Researcher: The starting design is an 83-residue minibinder against the proteolytic subunit of the bacterial ATP-dependent Clp protease.

Target: MPLIPYVVEKSGREERAMDIYSRLLVDRIVILGSGINDEVANNIVAQMLYLQSDDAKSDIHLYINSPGGSVTAGMAIYDTMQFVTCDVSTYCLGQCASMGAVLLAAGAAGKRHALPNSRIMIHQPLAGMEGTAEDILIHATEYKKTKDKLNGILAKHTGQTLEQLQQDTDRDNFMSAEEALEYKMVDKIIEHMPGK

Starting binder: GEKMSISSFSEEEKELIRKWLPQVEEDIKSGEVSEGLTKAELPAYLYILAHFITQVLKHGGDPEELERLYKMFQQAAKQFREQ

Backbone model:
Amino acid sequence: MPLIPYVVEKSGREERAMDIYSRLLVDRIVILGSGINDEVANNIVAQMLYLQSDDAKSDIHLYINSPGGSVTAGMAIYDTMQFVTCDVSTYCLGQCASMGAVLLAAGAAGKRHALPNSRIMIHQPLAGMEGTAEDILIHATEYKKTKDKLNGILAKHTGQTLEQLQQDTDRDNFMSAEEALEYKMVDKIIEHMPGK
Amino acid sequence: GEKMSISSFSEEEKELIRKWLPQVEEDIKSGEVSEGLTKAELPAYLYILAHFITQVLKHGGDPEELERLYKMFQQAAKQFREQ
């Protein structure tokens, strides 16, 4: 089982031990640092809703280092980002691939960031198809609906046309931080921790 | 609905989630949030509510149901902050 570091804070006469992720949450920092599945999505959603209930106006800071994963799980995170009234600032570090790139682009306008050596990747979703010919047709239809929905979301947040995105996601499309800025996946490249 | 995933939780966390799942389901039906949950129980309660919120989002995102579940989430989160 991996070790999660603990930090100790002193407040008055008390000392409180908490894991590092809980301590970051006090600062409204949420980490998506893994592939995306239902359990990860439930945890991210819970954290964002908790921060919203705590302060409906202060930014939520979503740090993303993710290869992507389940589209339906990622969509729950996406919808929650749009649902809360806090601005969600997004930060790509390491990689933001597939659904991870969608979530990066979905940050509040002007508050989407890439660190200089990050890699952003967009592509069309890919799924295996098994079963009868009718089963395959049903799955292909749902796949196309999902693809169109994801491209619509990317178009909304990047300003690229649907036609452009259909072309650019036909194959894996890897972008440097600078290319992601030009494509409008992010608003700025940050080299250093922002000032307070 | 879809079965709630808990595979990466510790056994202690899994036991709390399994214990509280039926009660949270009843609370959702009644609209009344359980009171008196401990610091150890409240994260499980909140996780279960988040699961049901994500299920609503996956299945159409009915605004009235989301608002109702979020109000319950707020009430439970308030208990956690006040401990």

How does it sit?

Modeller: All structures and outcomes here are computed, not measured. The binder's second and third helices lie against a largely helical patch of the target, covering Val45, Ala46, Leu49, Tyr50 and Ala76. At one edge, loop serines 5, 7 and 8 of the binder hydrogen-bond to target Glu39. This design is our first reference.

Researcher: What does p.Glu13Ile do to the binder?

Modeller: It ranks far worse, and the binder's position becomes uncertain. Glu13, in the first helix, has no lasting contact with the target, so the interface offers no explanation.

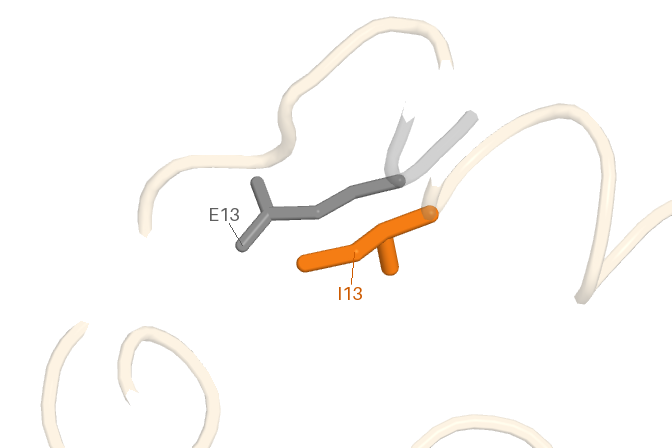
The p.Glu13Ile site, with no target residue close enough to draw; close-ups show old side chains in gray, new ones in orange and target residues in blue. Dashes in these pictures mark polar contacts in a single prediction; some don't hold up in repeat predictions, and the text doesn't count them.

Researcher: And p.Phe73Val/p.Phe80Met?

Modeller: That pair is predicted to be very harmful, leaving no reliable placement. In the third helix, Phe73 rests against target Ala46, Leu49 and Tyr50, and Phe80 against Tyr50. Losing both rings probably thins this hydrophobic cluster, though their shares can't be separated.

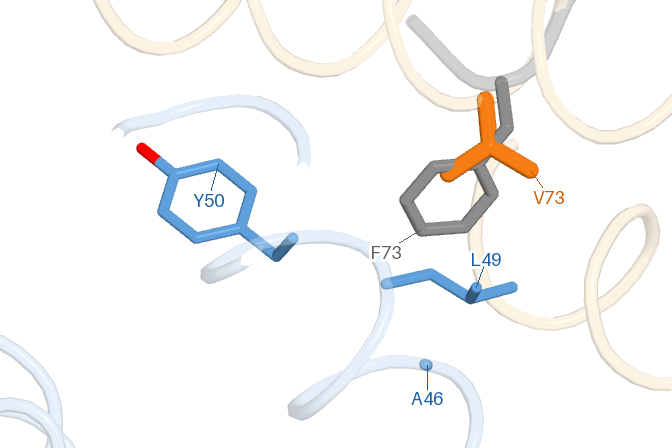
The p.Phe73Val substitution, overlaid on the reference pose, with target Ala46, Leu49 and Tyr50.

Researcher: What about p.Glu2Lys?

Modeller: It is predicted to be harmless, ranking about level, and isn't kept. Glu2, in the opening loop, lies near the similarly charged target Asp38. Lysine removes that pairing but finds no steady partner, which suggests the repulsion matters little.

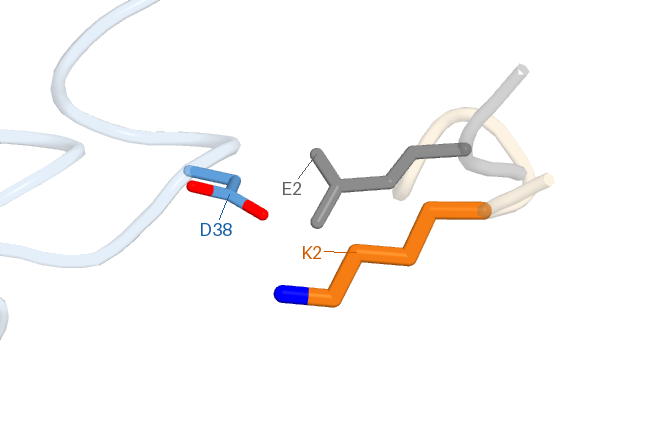
The p.Glu2Lys substitution with target Asp38.

Researcher: How does p.Tyr47Phe/p.Ala77Ser fare?

Modeller: It scores far below the reference, with no dependable pose. Tyr47, in the second helix, lies against target Asn42 and Asn43 and hydrogen-bonds to Asn42; phenylalanine lacks its hydroxyl. Serine adds polarity where Ala77, in the third helix, meets target Tyr50. Either could be responsible.

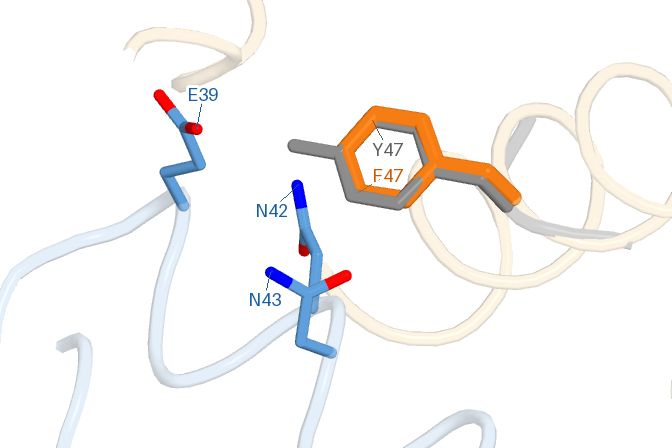
The p.Tyr47Phe substitution, overlaid on the reference pose, with target Glu39, Asn42 and Asn43.

Researcher: What happens with p.Phe73Met?

Modeller: The modelled interaction gets much weaker, and the docking is uncertain. Methionine is hydrophobic too, but flexible and narrow. I infer that the surface formed by target Ala46, Leu49 and Tyr50 suits a broad, rigid ring.

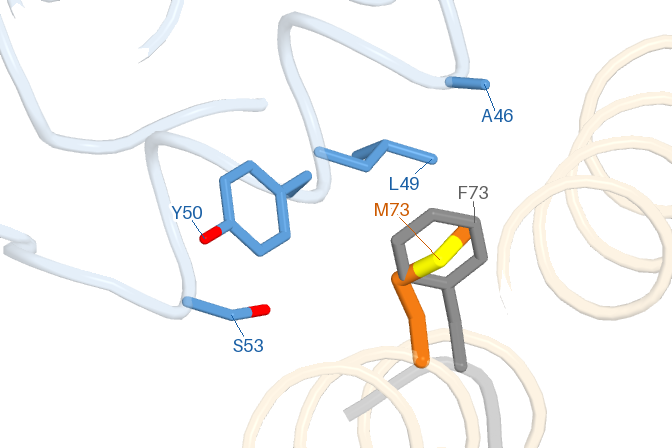
The p.Phe73Met substitution with target Ala46, Leu49, Tyr50 and Ser53.

Researcher: And p.Ala50Glu/p.Ala77Tyr?

Modeller: This mutant ranks far worse and can't be placed with confidence. Binder Ala50, in the second helix, faces target Ala46, while Ala77 faces target Tyr50. Both substitutions add bulk where only a methyl group sits, and one adds charge, so crowding at either site is plausible.

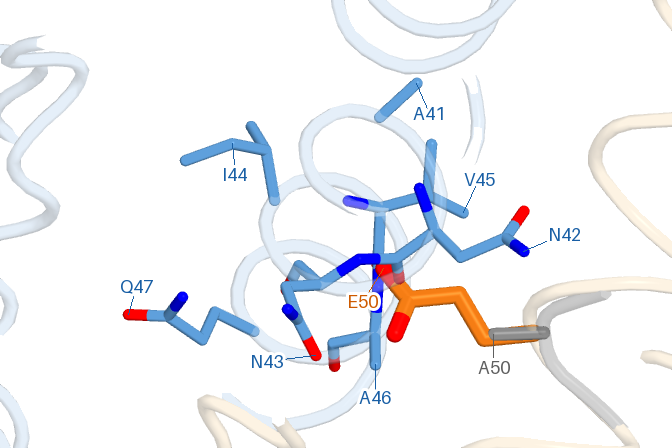
The p.Ala50Glu substitution, overlaid on the reference pose, with target residues including Asn42, Val45 and Ala46.

Researcher: How about p.Ala50Ile?

Modeller: It is predicted to be very harmful, with no clear binding position. Isoleucine is nonpolar like alanine, so the likely problem is its branched bulk against target Ala46.

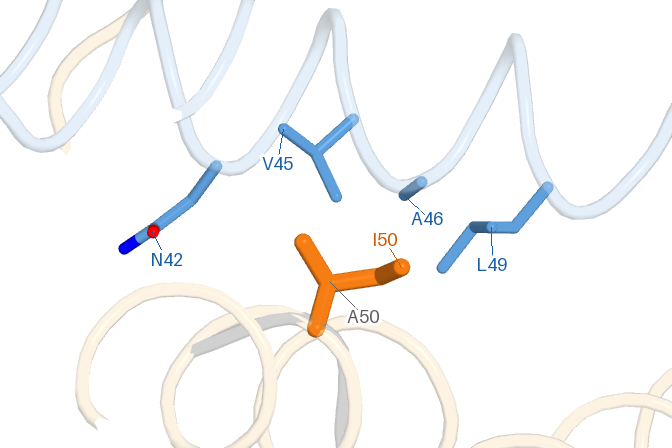
The p.Ala50Ile substitution, overlaid on the reference pose, with target Asn42, Val45, Ala46 and Leu49.

Researcher: What of p.Tyr70Phe/p.Arg81Gln?

Modeller: The pair scores far below the reference, and its pose is unreliable. In the third helix, Tyr70 touches target Leu49, Gln52 and Phe83. Arg81 lies along target Tyr50 and Asp54 and hydrogen-bonds to Ser53. The mutant gives up a hydroxyl and a long, positive side chain together, so I can't single out either.

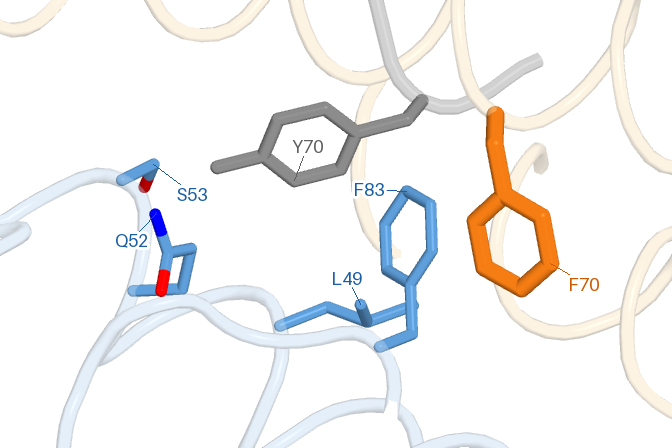
The p.Tyr70Phe substitution with target Leu49, Gln52, Ser53 and Phe83.

Researcher: What does p.Thr54Val do?

Modeller: The modelled interaction gets much stronger, and this mutant becomes the reference. Thr54, in the second helix, hydrogen-bonds to target Asn42 and presses against Asn42, Val45 and Ala76. Valine has nearly the same shape, with a methyl replacing the hydroxyl. It gives up the hydrogen bond, keeps Val45 and Ala76, and reaches Ala41. This mostly nonpolar pocket apparently prefers carbon to a hydroxyl that is costly to bury. The gain comes although binder Ile53 loses touch with target Leu49, and Tyr70 with Gln52.

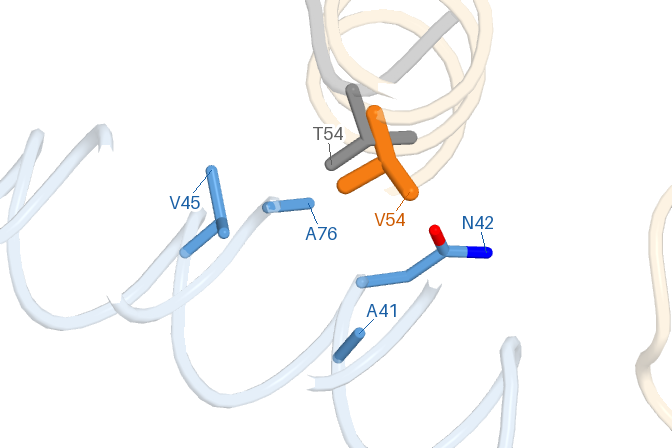
The p.Thr54Val substitution with target Ala41, Asn42, Val45 and Ala76.

Researcher: With Val54 in place, what about p.Pro43Ser?

Modeller: It ranks far worse, with no trustworthy placement. Pro43, in the second helix, makes no persistent target contact. Proline restricts the backbone, so the effect may act through the binder's shape, but the contacts don't show that.

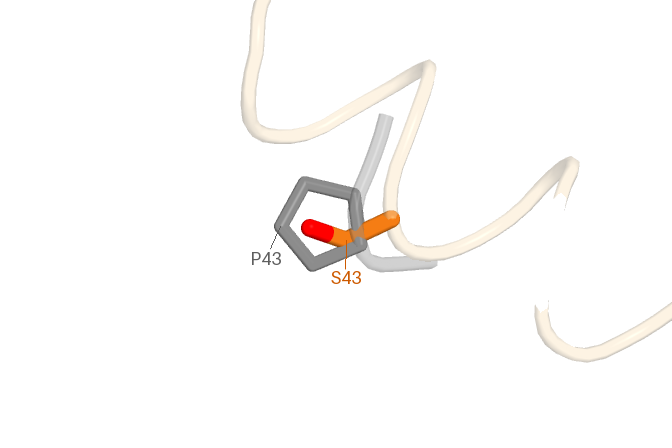
The p.Pro43Ser site, with no target residue close enough to draw.

Researcher: And p.Leu37Met/p.Pro43Ser?

Modeller: This scores far below the reference too. Neither loop position 37 nor position 43 holds a target contact, before or after. Elsewhere, binder His51 gains a hydrogen bond to target Asn42 and Ile53 regains Leu49, while Val54 loses Ala41 and Arg81 loses its hydrogen bond to the Ser53 backbone. The binder seems to sit differently, for reasons that aren't clear.

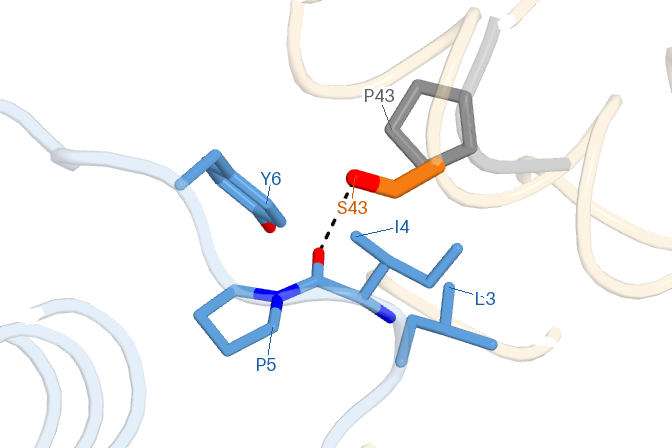
The p.Pro43Ser substitution with target Leu3, Ile4, Pro5 and Tyr6.

Researcher: How does p.Tyr70Ile do?

Modeller: It is predicted to be very harmful, and the pose becomes doubtful. The reference's Tyr70 leans on target Leu49 and Phe83. Isoleucine is shorter and lacks both ring and hydroxyl. Since phenylalanine also appears in a poorly ranked pair, hydrophobicity alone may not suffice here.

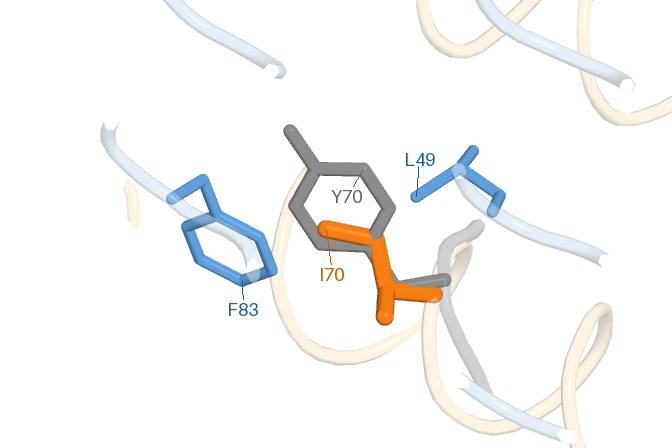
The p.Tyr70Ile substitution with target Leu49 and Phe83.

Researcher: What about p.Ala50Ser?

Modeller: The modelled interaction gets weaker. Binder Ala50 now touches target Asn42 and Ala46. Serine keeps Ala46 and hydrogen-bonds to the Asn42 backbone. Binder His51 also gains a hydrogen bond to Asn42, and Gln74 bonds to and rests against target Ser53. These additions don't pay off, perhaps because burying a hydroxyl costs more than they return. Taken with isoleucine, this suggests a site for something small and nonpolar.

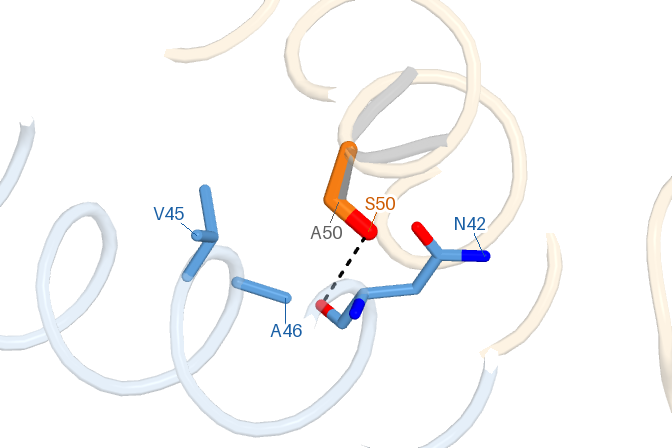
The p.Ala50Ser substitution with target Asn42, Val45 and Ala46.

Researcher: And p.Glu13Ile/p.Gln74Glu?

Modeller: It ranks worse. Position 13 stays out of contact, and position 74, in the third helix, only grazes target Ser53 as either residue. Binder His51 gains a hydrogen bond to target Asn42, but nothing in these contacts accounts for the drop. Val54 remains the only substitution carried forward.

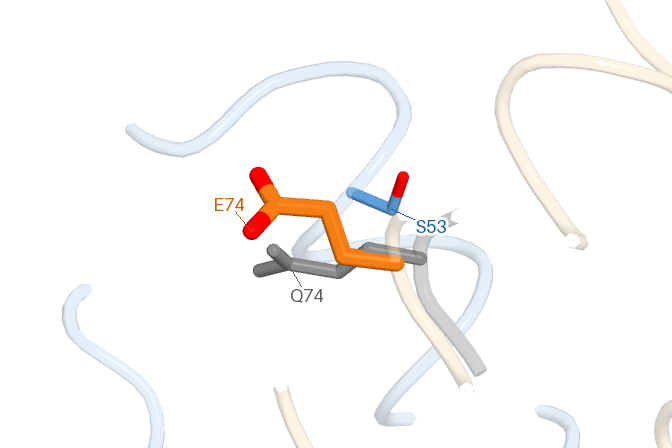
The p.Gln74Glu substitution with target Ser53.

Researcher: What happens with p.Lys58Arg/p.Ala77Asp?

Modeller: The mutant scores far below the reference, without a credible docking. Lys58, in the second helix, forms a salt bridge with target Asp38 and touches Thr72; arginine keeps the charge but changes the shape. Aspartate puts a charge where Ala77 meets the ring of target Tyr50. That seems the harsher change, but neither appears alone.

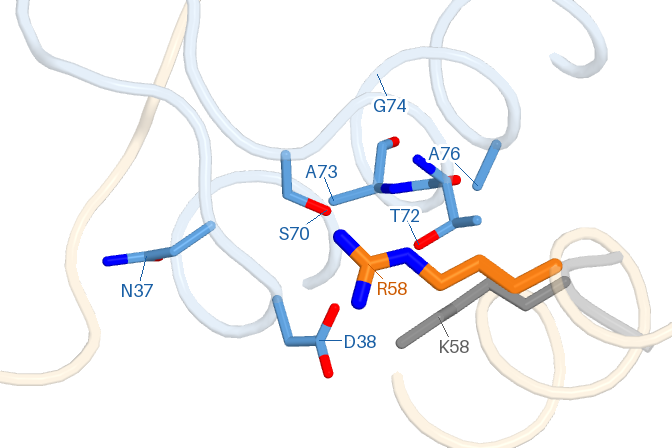
The p.Lys58Arg substitution, overlaid on the reference pose, with target residues including Asp38, Thr72 and Ala76.

Researcher: How about p.Pro43Ser/p.Leu46Met?

Modeller: It is predicted to be helpful and becomes the reference. Position 43 still has no steady contact. Binder Leu46, in the second helix, only brushes target Ala46, whereas the longer, flexible methionine reaches target Tyr50. Ser43 alone ranks far worse, so Met46 makes the difference in that background, plausibly by packing against the ring. Whether it would do as well with Pro43 is unknown.

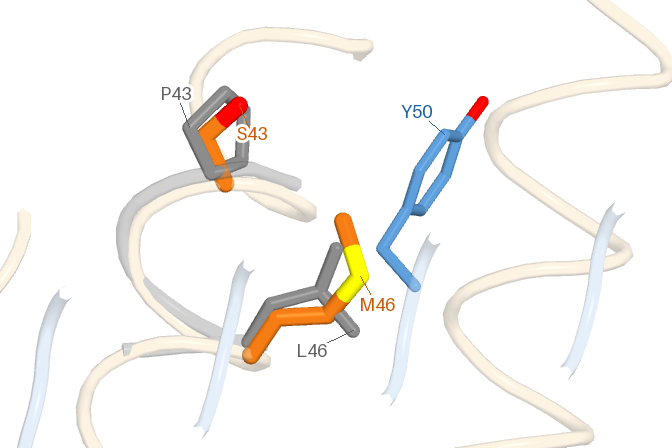
The p.Leu46Met/p.Pro43Ser mutant with target Tyr50.

Researcher: Which design is best overall?

Modeller: That one, carrying p.Pro43Ser/p.Leu46Met/p.Thr54Val. It ranks far better than the start, and its interface is confidently predicted.

Final binder: GEKMSISSFSEEEKELIRKWLPQVEEDIKSGEVSEGLTKAELSAYMYILAHFIVQVLKHGGDPEELERLYKMFQQAAKQFREQ

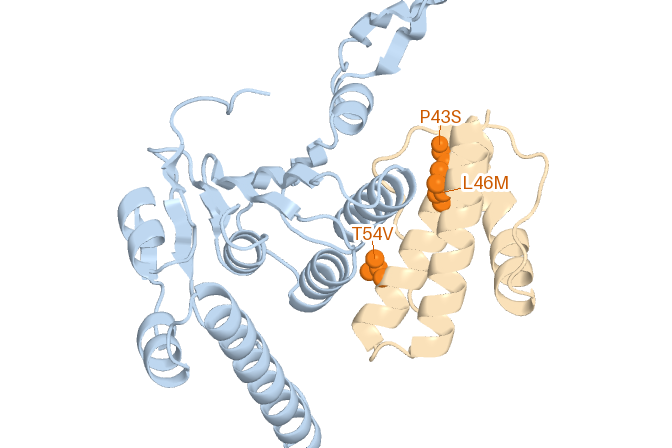
The final complex, with the target in pale blue, the binder in pale orange and side chains that differ from the start as orange spheres.

Researcher: So what does this target want from a binder?

Modeller: The predictions favor a closely fitted nonpolar core. Binder position 54 wants a compact hydrophobe, valine, among target Ala41, Asn42, Val45 and Ala76. Position 50 does best as alanine against target Ala46. Phe73 supplies a ring over target Ala46, Leu49 and Tyr50, and Tyr70 another against Leu49 and Phe83. Binder Met46, Ala77, Phe80 and Arg81 also surround target Tyr50, although the evidence for the last three comes only from paired substitutions.

The best design keeps a polar rim: the loop serines with target Glu39, Tyr47 with Asn42, Lys58 with Asp38, and Arg81 with Ser53. Their individual worth is untested.

The predictions argue against bulk at binder position 50, hydroxyls at 50 or 54, and replacing the rings at 70 or 73 with aliphatic side chains. They also caution against assuming that extra hydrogen bonds help, or that residues without target contacts, such as Glu13 and Pro43, are free to change.